# Fitting an antibody to a prolamin-like protein

The binder covers a largely helical surface of a prolamin-like domain-containing protein from Brassiceae, where leucine and alanine side chains lie beside a short loop and a more polar stretch near the chain's end. The binder is an antibody Fv. All structures and binding effects here are computed predictions, not laboratory measurements.

Target: MERKQIKAMFFILTMIMALVCHHQSEAISFVGRLKCVLDIRSVEGCVDAIKKATKGDSRGLDKQCCDAISGLTNDCLPIIFSGGPAIGLLVKAACTHKFDDVN

Starting design: VH: QVQLVQSGAEVKKTGSSVKVSCKASGYEFDLYFMHWVRQAPGQALEWMGHFLIFFDLIKYNDKFKGRVTLTVDRSMSTAYMELSSLRSEDTAMYYCKTSFDVLEYWGQGTMVTVSS VL: DIVMTQSPDSLAVSLGERATINCKSSQSLYDKNDKIDLLTWYQQKPGQPPKLLIYWGSTRESGVPDRFSGSGSGTDFTLTISSLQAEDVAVYYCQNSGLNSQTFGQGTKVEIK

A model of the two together, with the target as the first chain:
Amino acid sequence: MERKQIKAMFFILTMIMALVCHHQSEAISFVGRLKCVLDIRSVEGCVDAIKKATKGDSRGLDKQCCDAISGLTNDCLPIIFSGGPAIGLLVKAACTHKFDDVN
Amino acid sequence: QVQLVQSGAEVKKTGSSVKVSCKASGYEFDLYFMHWVRQAPGQALEWMGHFLIFFDLIKYNDKFKGRVTLTVDRSMSTAYMELSSLRSEDTAMYYCKTSFDVLEYWGQGTMVTVSS
Amino acid sequence: DIVMTQSPDSLAVSLGERATINCKSSQSLYDKNDKIDLLTWYQQKPGQPPKLLIYWGSTRESGVPDRFSGSGSGTDFTLTISSLQAEDVAVYYCQNSGLNSQTFGQGTKVEIK
């Protein structure tokens, strides 16, 4: 077995072990993560609106996008928002501010 | 350590305006809400409005009918509340409060006394 | 606006006895998206800003003694002090902590009998 093949096998095994640990620590399935992404991607312009919102620009957050964002579970926030779950909570708050009337 | 330090007590005449400052330290100012709450002597707490600083979104309590203006200075990590057309019933302790997720911190309060 | 009504307005309780404060909102404070109640309890002593005791209806803030507990959901909420201590003499407020309308109850004064 050549040295390059041994290094490649070791790297692949290390990546597999990291993925297994990550799955266990998150307590969310691959199907669940995919659902988070698809729920957002199914709304026209919502991916772009979220990207802008993570930089402080809420102007792209329309009603349909905000309905999808408000439906996200806390497990979805770190998946959807590249700035982390704190930014996700801020974006959900912006959506509530813009479109949700007093309960 | 998070701190909210408010400007000093004010004595004002009816019909004038007051602007209270709230200087924040010890956290990421732009990522938090800034709320303003007042309390007249012996009375309940009253929410005046909030500033969602990250998005420049402001919500006011309609009770004040446009007499309240909330602003921020991000470079100085300072929030401001201005109350115009002061009346004697505006005599109260004015608090700033920051919040995010489970975190909440209050300023020490600013007493505003309004007399004719 | 959501009206927050506390009862009683004042309460005298012997040391070590239970104090119970009720709070009722004119509309449900339950947020079905996050599965939490947007209800907060504060303690306020003379000359001090309010102190956060309970958030989301029943979650105790860090450093708050175990004798304080929040219960209820929707429109009806309760703050319980299981064994009143001398330092618990204060005014207690419930709050609708919704982002678009934030209203406080009128307060409940708790005293030692």

H: and L: mark the binder's heavy and light chains, each numbered sequentially, and residues without a prefix belong to the target. Each variant is made from the baseline, the best design so far, and compared with it.

## Variant 1

Quick check on methionine in place of H:Leu31 and serine in place of H:Lys59: gain, loss, or wash?

Prediction: Loss. In the baseline, H:Leu31 rests against Leu90 and H:Lys59 against His97. Serine may be too short to reach the histidine, but the variant cannot be placed reliably on the target, and either change could be responsible. Neither is kept.

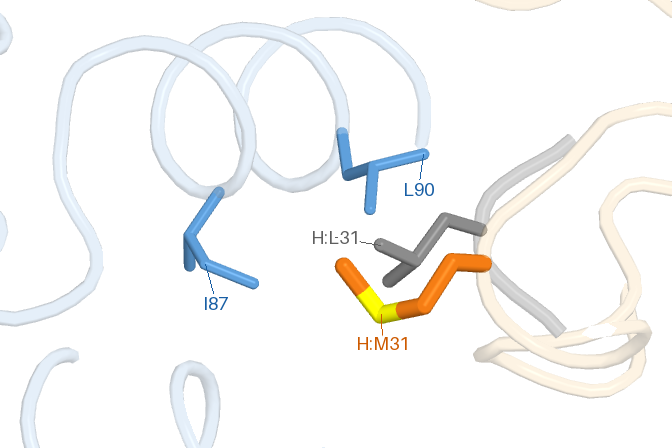
Methionine in place of H:Leu31 near Ile87 and Leu90, with the old side chain gray, the new one orange and target residues blue. These views use one predicted model apiece and draw its polar contacts as dashes; the text goes by what most predictions agree on, which may be fewer bonds.

## Variant 2

What happens to affinity with valine in place of H:Phe100?

Prediction: Affinity falls. This CDR-H3 phenylalanine lies against Ala86 and Leu90. The variant's binding position is uncertain, but short, branched valine plausibly cannot reach as far across that nonpolar patch. Phenylalanine stays.

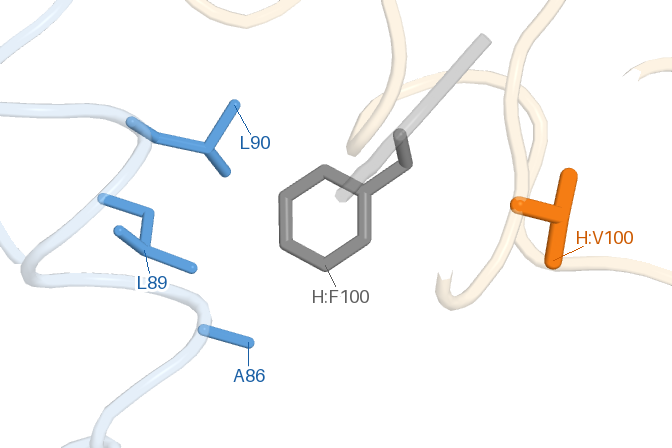
Valine in place of H:Phe100, overlaid on the baseline pose near Ala86, Leu89 and Leu90.

## Variant 3

How does affinity respond to aspartate in place of H:Leu31 and leucine in place of H:Phe54?

Prediction: It declines. H:Phe54, in CDR-H2, spans Thr54, Lys55, Gly56, Ile87 and Leu90, and H:Leu31 also meets Leu90. No dependable structure emerges, though together the changes may strip hydrophobic cover from Leu90. Both are dropped.

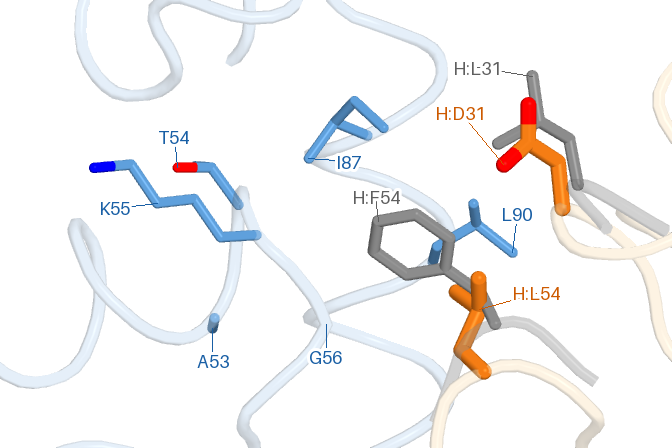
Leucine in place of H:Phe54 and aspartate in place of H:Leu31, overlaid on the baseline pose near Gly56, Ile87 and Leu90.

## Variant 4

If arginine in place of L:Gly98 were the only difference from the baseline, would binding remain the same?

Prediction: No, it would increase greatly. The CDR-L3 glycine has no lasting contact, whereas arginine forms a salt bridge with Asp100 and leans on Val102. A long, positive side chain appears to suit this acidic end of the target. Nearby, L:Leu99 trades Ala93 for His97, and L:Asn100 gains a hydrogen bond to the His97 backbone. This becomes the baseline.

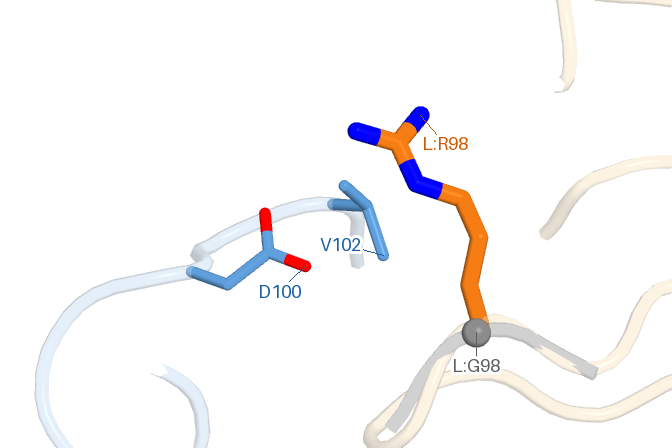
Arginine in place of L:Gly98 near Asp100 and Val102, with the old binder overlaid on the new pose.

## Variant 5

Lysine in place of H:Leu52 and arginine in place of L:Asn33: gain, loss, or wash?

Prediction: A large loss. H:Leu52 normally meets Ala94, and L:Asn33 meets Ser70. Burying lysine's charge against the nonpolar helix face could be costly, but with paired changes and no trustworthy pose, the cause stays open. The baseline stands.

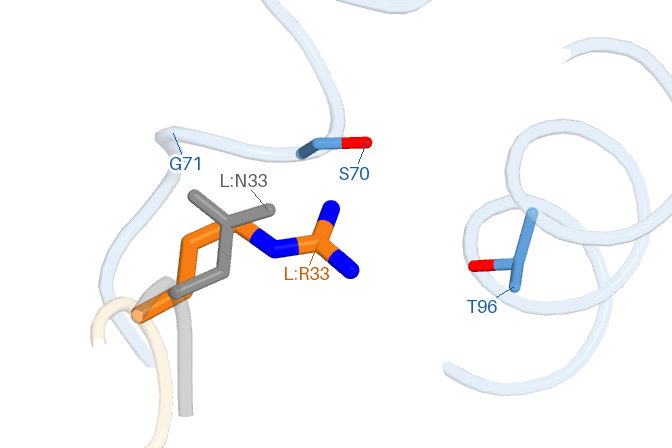
Arginine in place of L:Asn33, overlaid on the baseline pose near Ser70, Gly71 and Thr96.

## Variant 6

What happens to affinity with valine in place of H:Phe54 and tryptophan in place of L:Glu61?

Prediction: Affinity falls sharply. H:Phe54 bridges the Gly56 region and the Leu90 helix, while L:Glu61, in CDR-L2, has no regular target partner. That makes the missing ring the likelier cause, although the changes are not separated and the new arrangement is unresolved. Neither is kept.

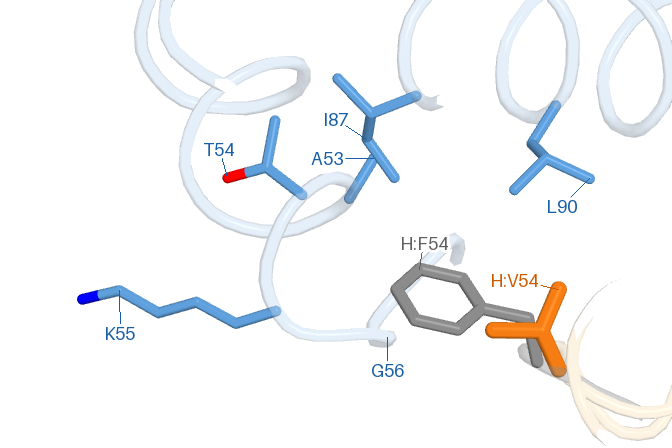
Valine in place of H:Phe54, shown with Ala53 through Gly56, Ile87 and Leu90.

## Variant 7

How does affinity respond to isoleucine in place of H:Phe54?

Prediction: It drops steeply. Isoleucine holds on to Leu90 but gives up Thr54, Lys55, Gly56 and Ile87. Hydrophobicity alone seems insufficient here, since the branched side chain lacks the ring's reach and flat face. Phenylalanine stays.

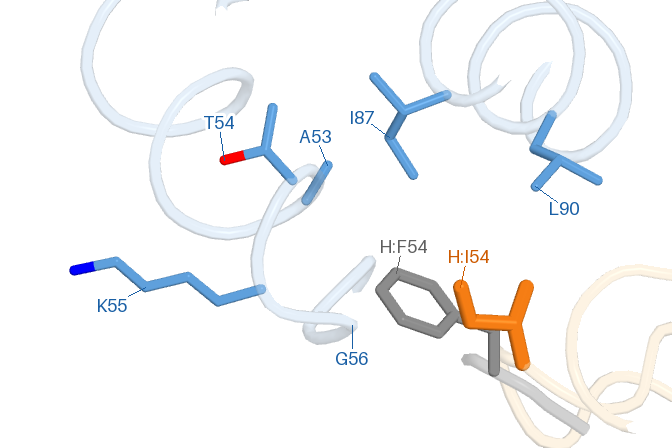
Isoleucine in place of H:Phe54, shown with Ala53 through Gly56, Ile87 and Leu90.

## Variant 8

If methionine in place of H:Phe100 were the only difference, would binding remain the same?

Prediction: Yes, roughly. In this baseline the ring contacts Leu19, Ala86, Leu89 and Leu90, while methionine retains only Leu89. The contacts do not explain the tolerance, though a long, flexible side chain may fill the space better than valine does. The change is not adopted.

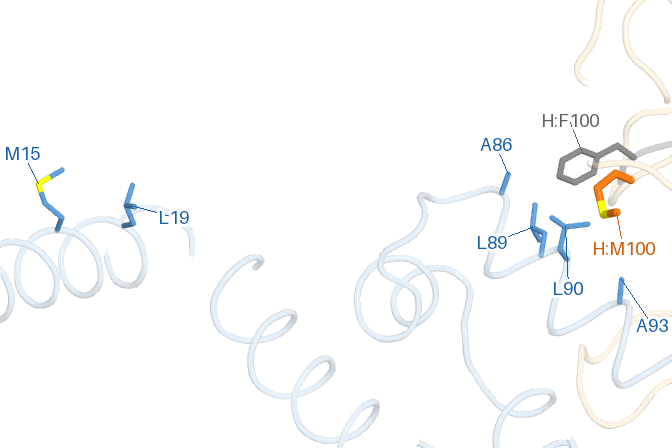
Methionine in place of H:Phe100, shown with Leu19, Ala86, Leu89 and Leu90.

## Variant 9

Quick check on aspartate in place of H:Leu57: gain, loss, or wash?

Prediction: A large loss. This CDR-H2 leucine lies along Ala94, His97 and Lys98. The variant has no convincing pose, but aspartate probably sacrifices nonpolar packing and is costly to remove from water, even with a lysine nearby. Leucine stays.

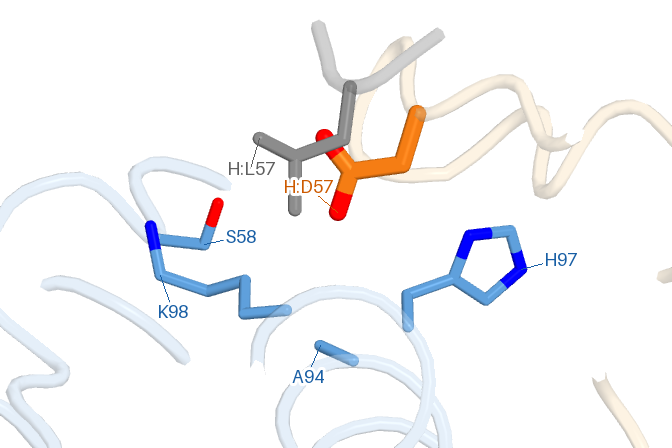
Aspartate in place of H:Leu57 near Ser58, Ala94, His97 and Lys98.

## Variant 10

What happens to affinity with histidine in place of L:Ser101?

Prediction: Affinity holds about steady. The CDR-L3 serine already touches Val102. Histidine keeps that contact, reaches Asp101 and hydrogen-bonds to the Val102 backbone. Perhaps extra contacts with an exposed chain end merely replace those made with water. The baseline is unchanged.

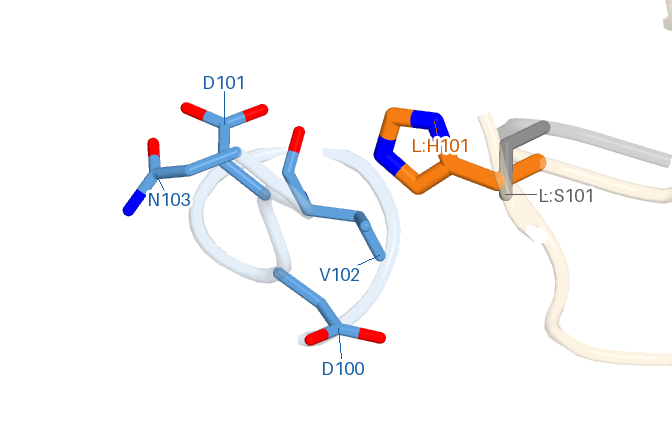
Histidine in place of L:Ser101 beside target residues Asp100 through Asn103.

## Variant 11

How does affinity respond to leucine in place of H:Phe54, on its own?

Prediction: It falls a long way. The ring's broad contact, from Thr54 across to Ile87 and Leu90, shrinks to a graze of Gly56 and Leu90. On this baseline, leucine seems no better than isoleucine at filling the space, and it is discarded.

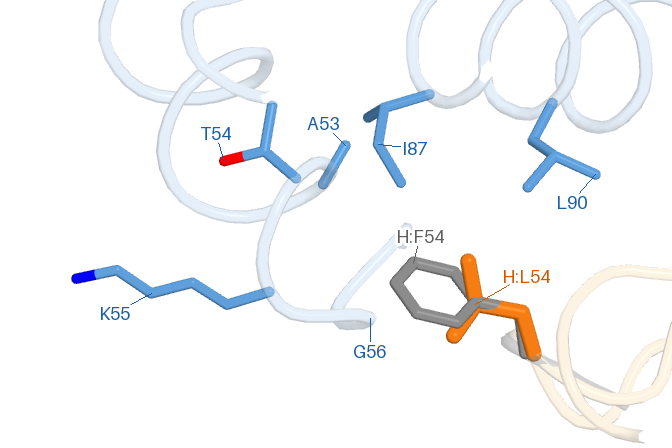
Leucine in place of H:Phe54, shown with Ala53 through Gly56, Ile87 and Leu90.

## Variant 12

If aspartate in place of H:Leu31 and asparagine in place of L:Asp31 were the only differences, would binding remain the same?

Prediction: No, it would increase. H:Asp31 only brushes Leu90, where leucine sat snugly, and L:Asn31 makes a faint new contact with Asp101. The binder also shifts: L:Lys32 meets Asn103 and L:Asn100 hydrogen-bonds to Asp100, while L:Arg98 loses its salt bridge and its contact with Val102.

Removing a negative charge near the target's acidic end may help, but neither change can be credited alone. Both enter the baseline.

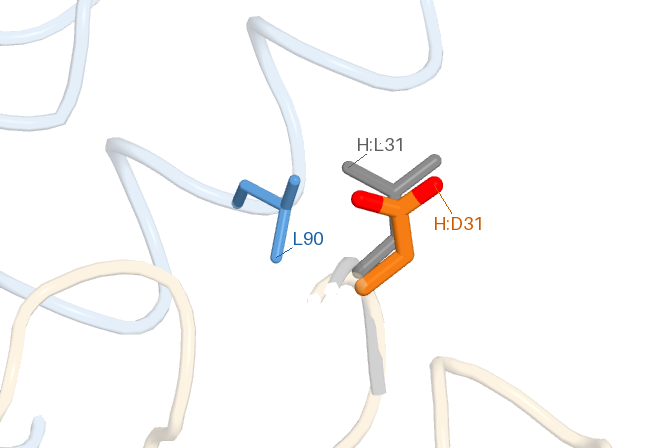
Aspartate in place of H:Leu31 beside Leu90.

## Variant 13

Histidine in place of H:Leu57 and leucine in place of H:Phe100: gain, loss, or wash?

Prediction: A large loss. Histidine keeps Ala94, His97 and Lys98 and adds a hydrogen bond to Ser58, while H:Leu100 keeps Leu90 but loses Leu89. Elsewhere, H:Lys59 lets go of His97 and H:Phe54 of Thr54, as the light chain gains hydrogen bonds to Asp101 and Asn103. The new polar contacts apparently cannot offset the disturbed heavy-chain fit. Both changes are dropped.

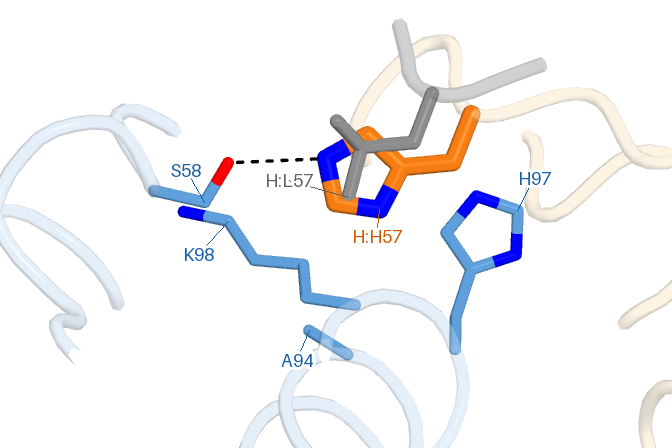
Histidine in place of H:Leu57 near Ser58, Ala94, His97 and Lys98.

## Variant 14

What happens to affinity with isoleucine in place of both H:Phe33 and H:Leu52?

Prediction: Affinity rises. H:Ile33, in CDR-H1, only skims Ala93, which the ring pressed against. H:Ile52 keeps Ala93 and exchanges Ala94 for His97. The pair may seat the helix more comfortably, though the contacts offer no clear explanation. Both are carried forward.

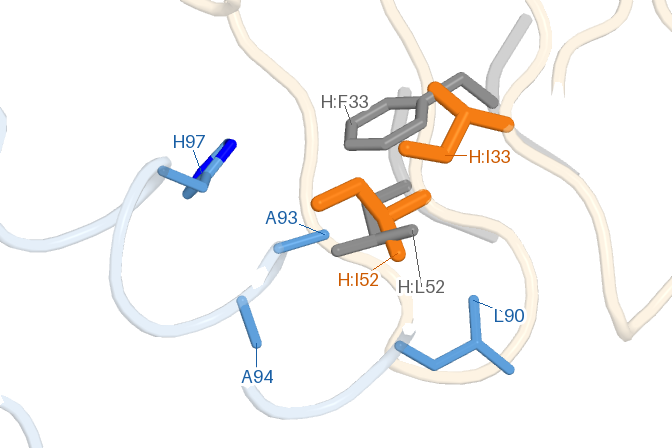
Isoleucine in place of H:Phe33 and H:Leu52 near Leu90, Ala93, Ala94 and His97.

## Variant 15

How does affinity respond to leucine in place of both H:Phe54 and H:Phe100?

Prediction: It stays about level. H:Leu100 preserves the contacts with Ala86, Leu89 and Leu90, H:Leu54 retains only Gly56 and Leu90, and H:Asp31 picks up Ala86. The contrast with variant 11 suggests that the cost of losing H:Phe54 depends on the surrounding binder residues. The baseline keeps both rings.

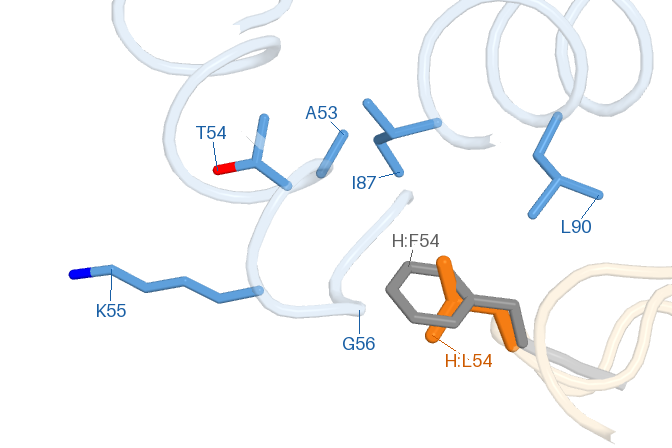
Leucine in place of H:Phe54, shown with Ala53 through Gly56, Ile87 and Leu90.

## Variant 16

If asparagine in place of H:Leu57 and tyrosine in place of L:Asn33 were the only differences, would binding remain the same?

Prediction: No, it would decrease. The CDR-L1 tyrosine keeps Ser70, adds Gly71 and Val102, and hydrogen-bonds to Asp67. H:Asn57 retains His97 but loses Ala94 and Lys98. A penalty for polarity there would fit variants 9 and 13, although tyrosine's own effect is unknown. Neither change is kept.

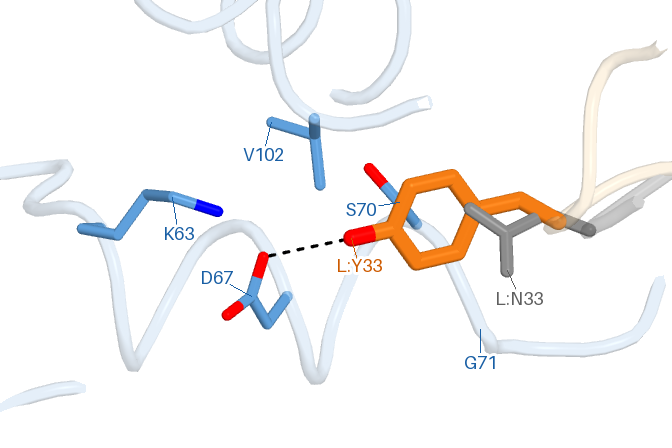
Tyrosine in place of L:Asn33 near Asp67, Ser70, Gly71 and Val102.

## Variant 17

Quick check on asparagine in place of both H:Phe55 and L:Arg98: gain, loss, or wash?

Prediction: A large loss. H:Phe55 nestles among Ala53, Gly56, Ser58, Leu90, Val91 and Ala94, whereas L:Arg98 has no persistent contact in this baseline. Removing the ring is the more plausible cause, but it is not tested alone and the variant's placement is unreliable. The baseline stands.

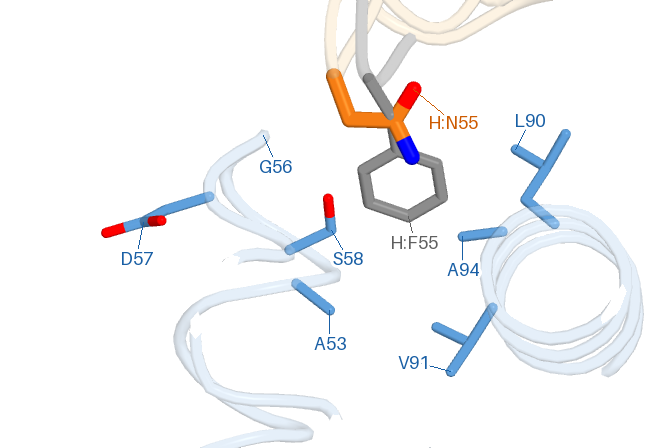
Asparagine in place of H:Phe55 near Ala53, Gly56, Ser58, Leu90, Val91 and Ala94.

## Variant 18

What happens to affinity with leucine in place of both H:Ile52 and H:Phe100?

Prediction: Affinity is essentially unchanged. H:Leu52 keeps Ala93 and returns from His97 to Ala94, while H:Leu100 covers Ala86, Leu89 and Leu90 as the ring does. These nonpolar swaps seem to preserve the fit, but they are not adopted.

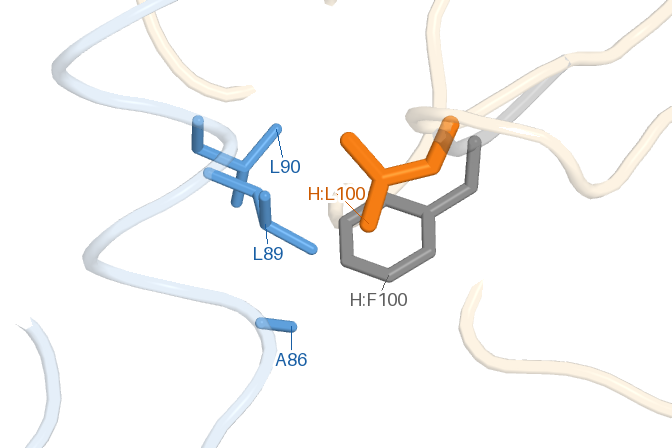
Leucine in place of H:Phe100 beside Ala86, Leu89 and Leu90.

## The resulting design

The best design is variant 14, predicted to bind far better than the start. It carries L:Arg98 from variant 4, H:Asp31 and L:Asn31 from variant 12, and its own H:Ile33 and H:Ile52.

Final design: VH: QVQLVQSGAEVKKTGSSVKVSCKASGYEFDDYIMHWVRQAPGQALEWMGHFIIFFDLIKYNDKFKGRVTLTVDRSMSTAYMELSSLRSEDTAMYYCKTSFDVLEYWGQGTMVTVSS VL: DIVMTQSPDSLAVSLGERATINCKSSQSLYNKNDKIDLLTWYQQKPGQPPKLLIYWGSTRESGVPDRFSGSGSGTDFTLTISSLQAEDVAVYYCQNSRLNSQTFGQGTKVEIK

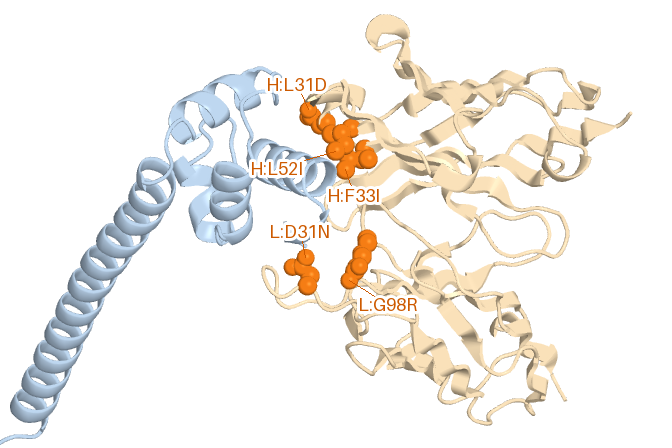
The whole final complex, with the target pale blue, the binder pale orange and side chains that differ from the start as orange spheres.

## What this target wants from a binder

The predictions favor a hydrophobic CDR-H2 against the helix running through Leu90 and His97. H:Phe54 and H:Phe55 link that helix to the Gly56 region, and aromatic rings are the safest choice at both, although leucine in place of H:Phe54 is tolerated in one combination. H:Leu57 is best left nonpolar. Leucine can stand in for H:Ile52 and H:Phe100 together, and the latter also accepts methionine, but not valine.

Around this core, the models favor polar partners. H:His50 hydrogen-bonds to His97, H:Lys59 to its backbone, and L:Asn100 to the backbone of Thr96 and His97, while L:Asp34 forms a salt bridge with Lys92. A more positive or less negative light chain seems to suit the region of Asp100 and Asp101, even though the L:Arg98 salt bridge does not persist.

The predictions argue against putting charged or polar side chains into the hydrophobic CDR-H2 positions, and against giving up that packing for extra hydrogen bonds at the rim.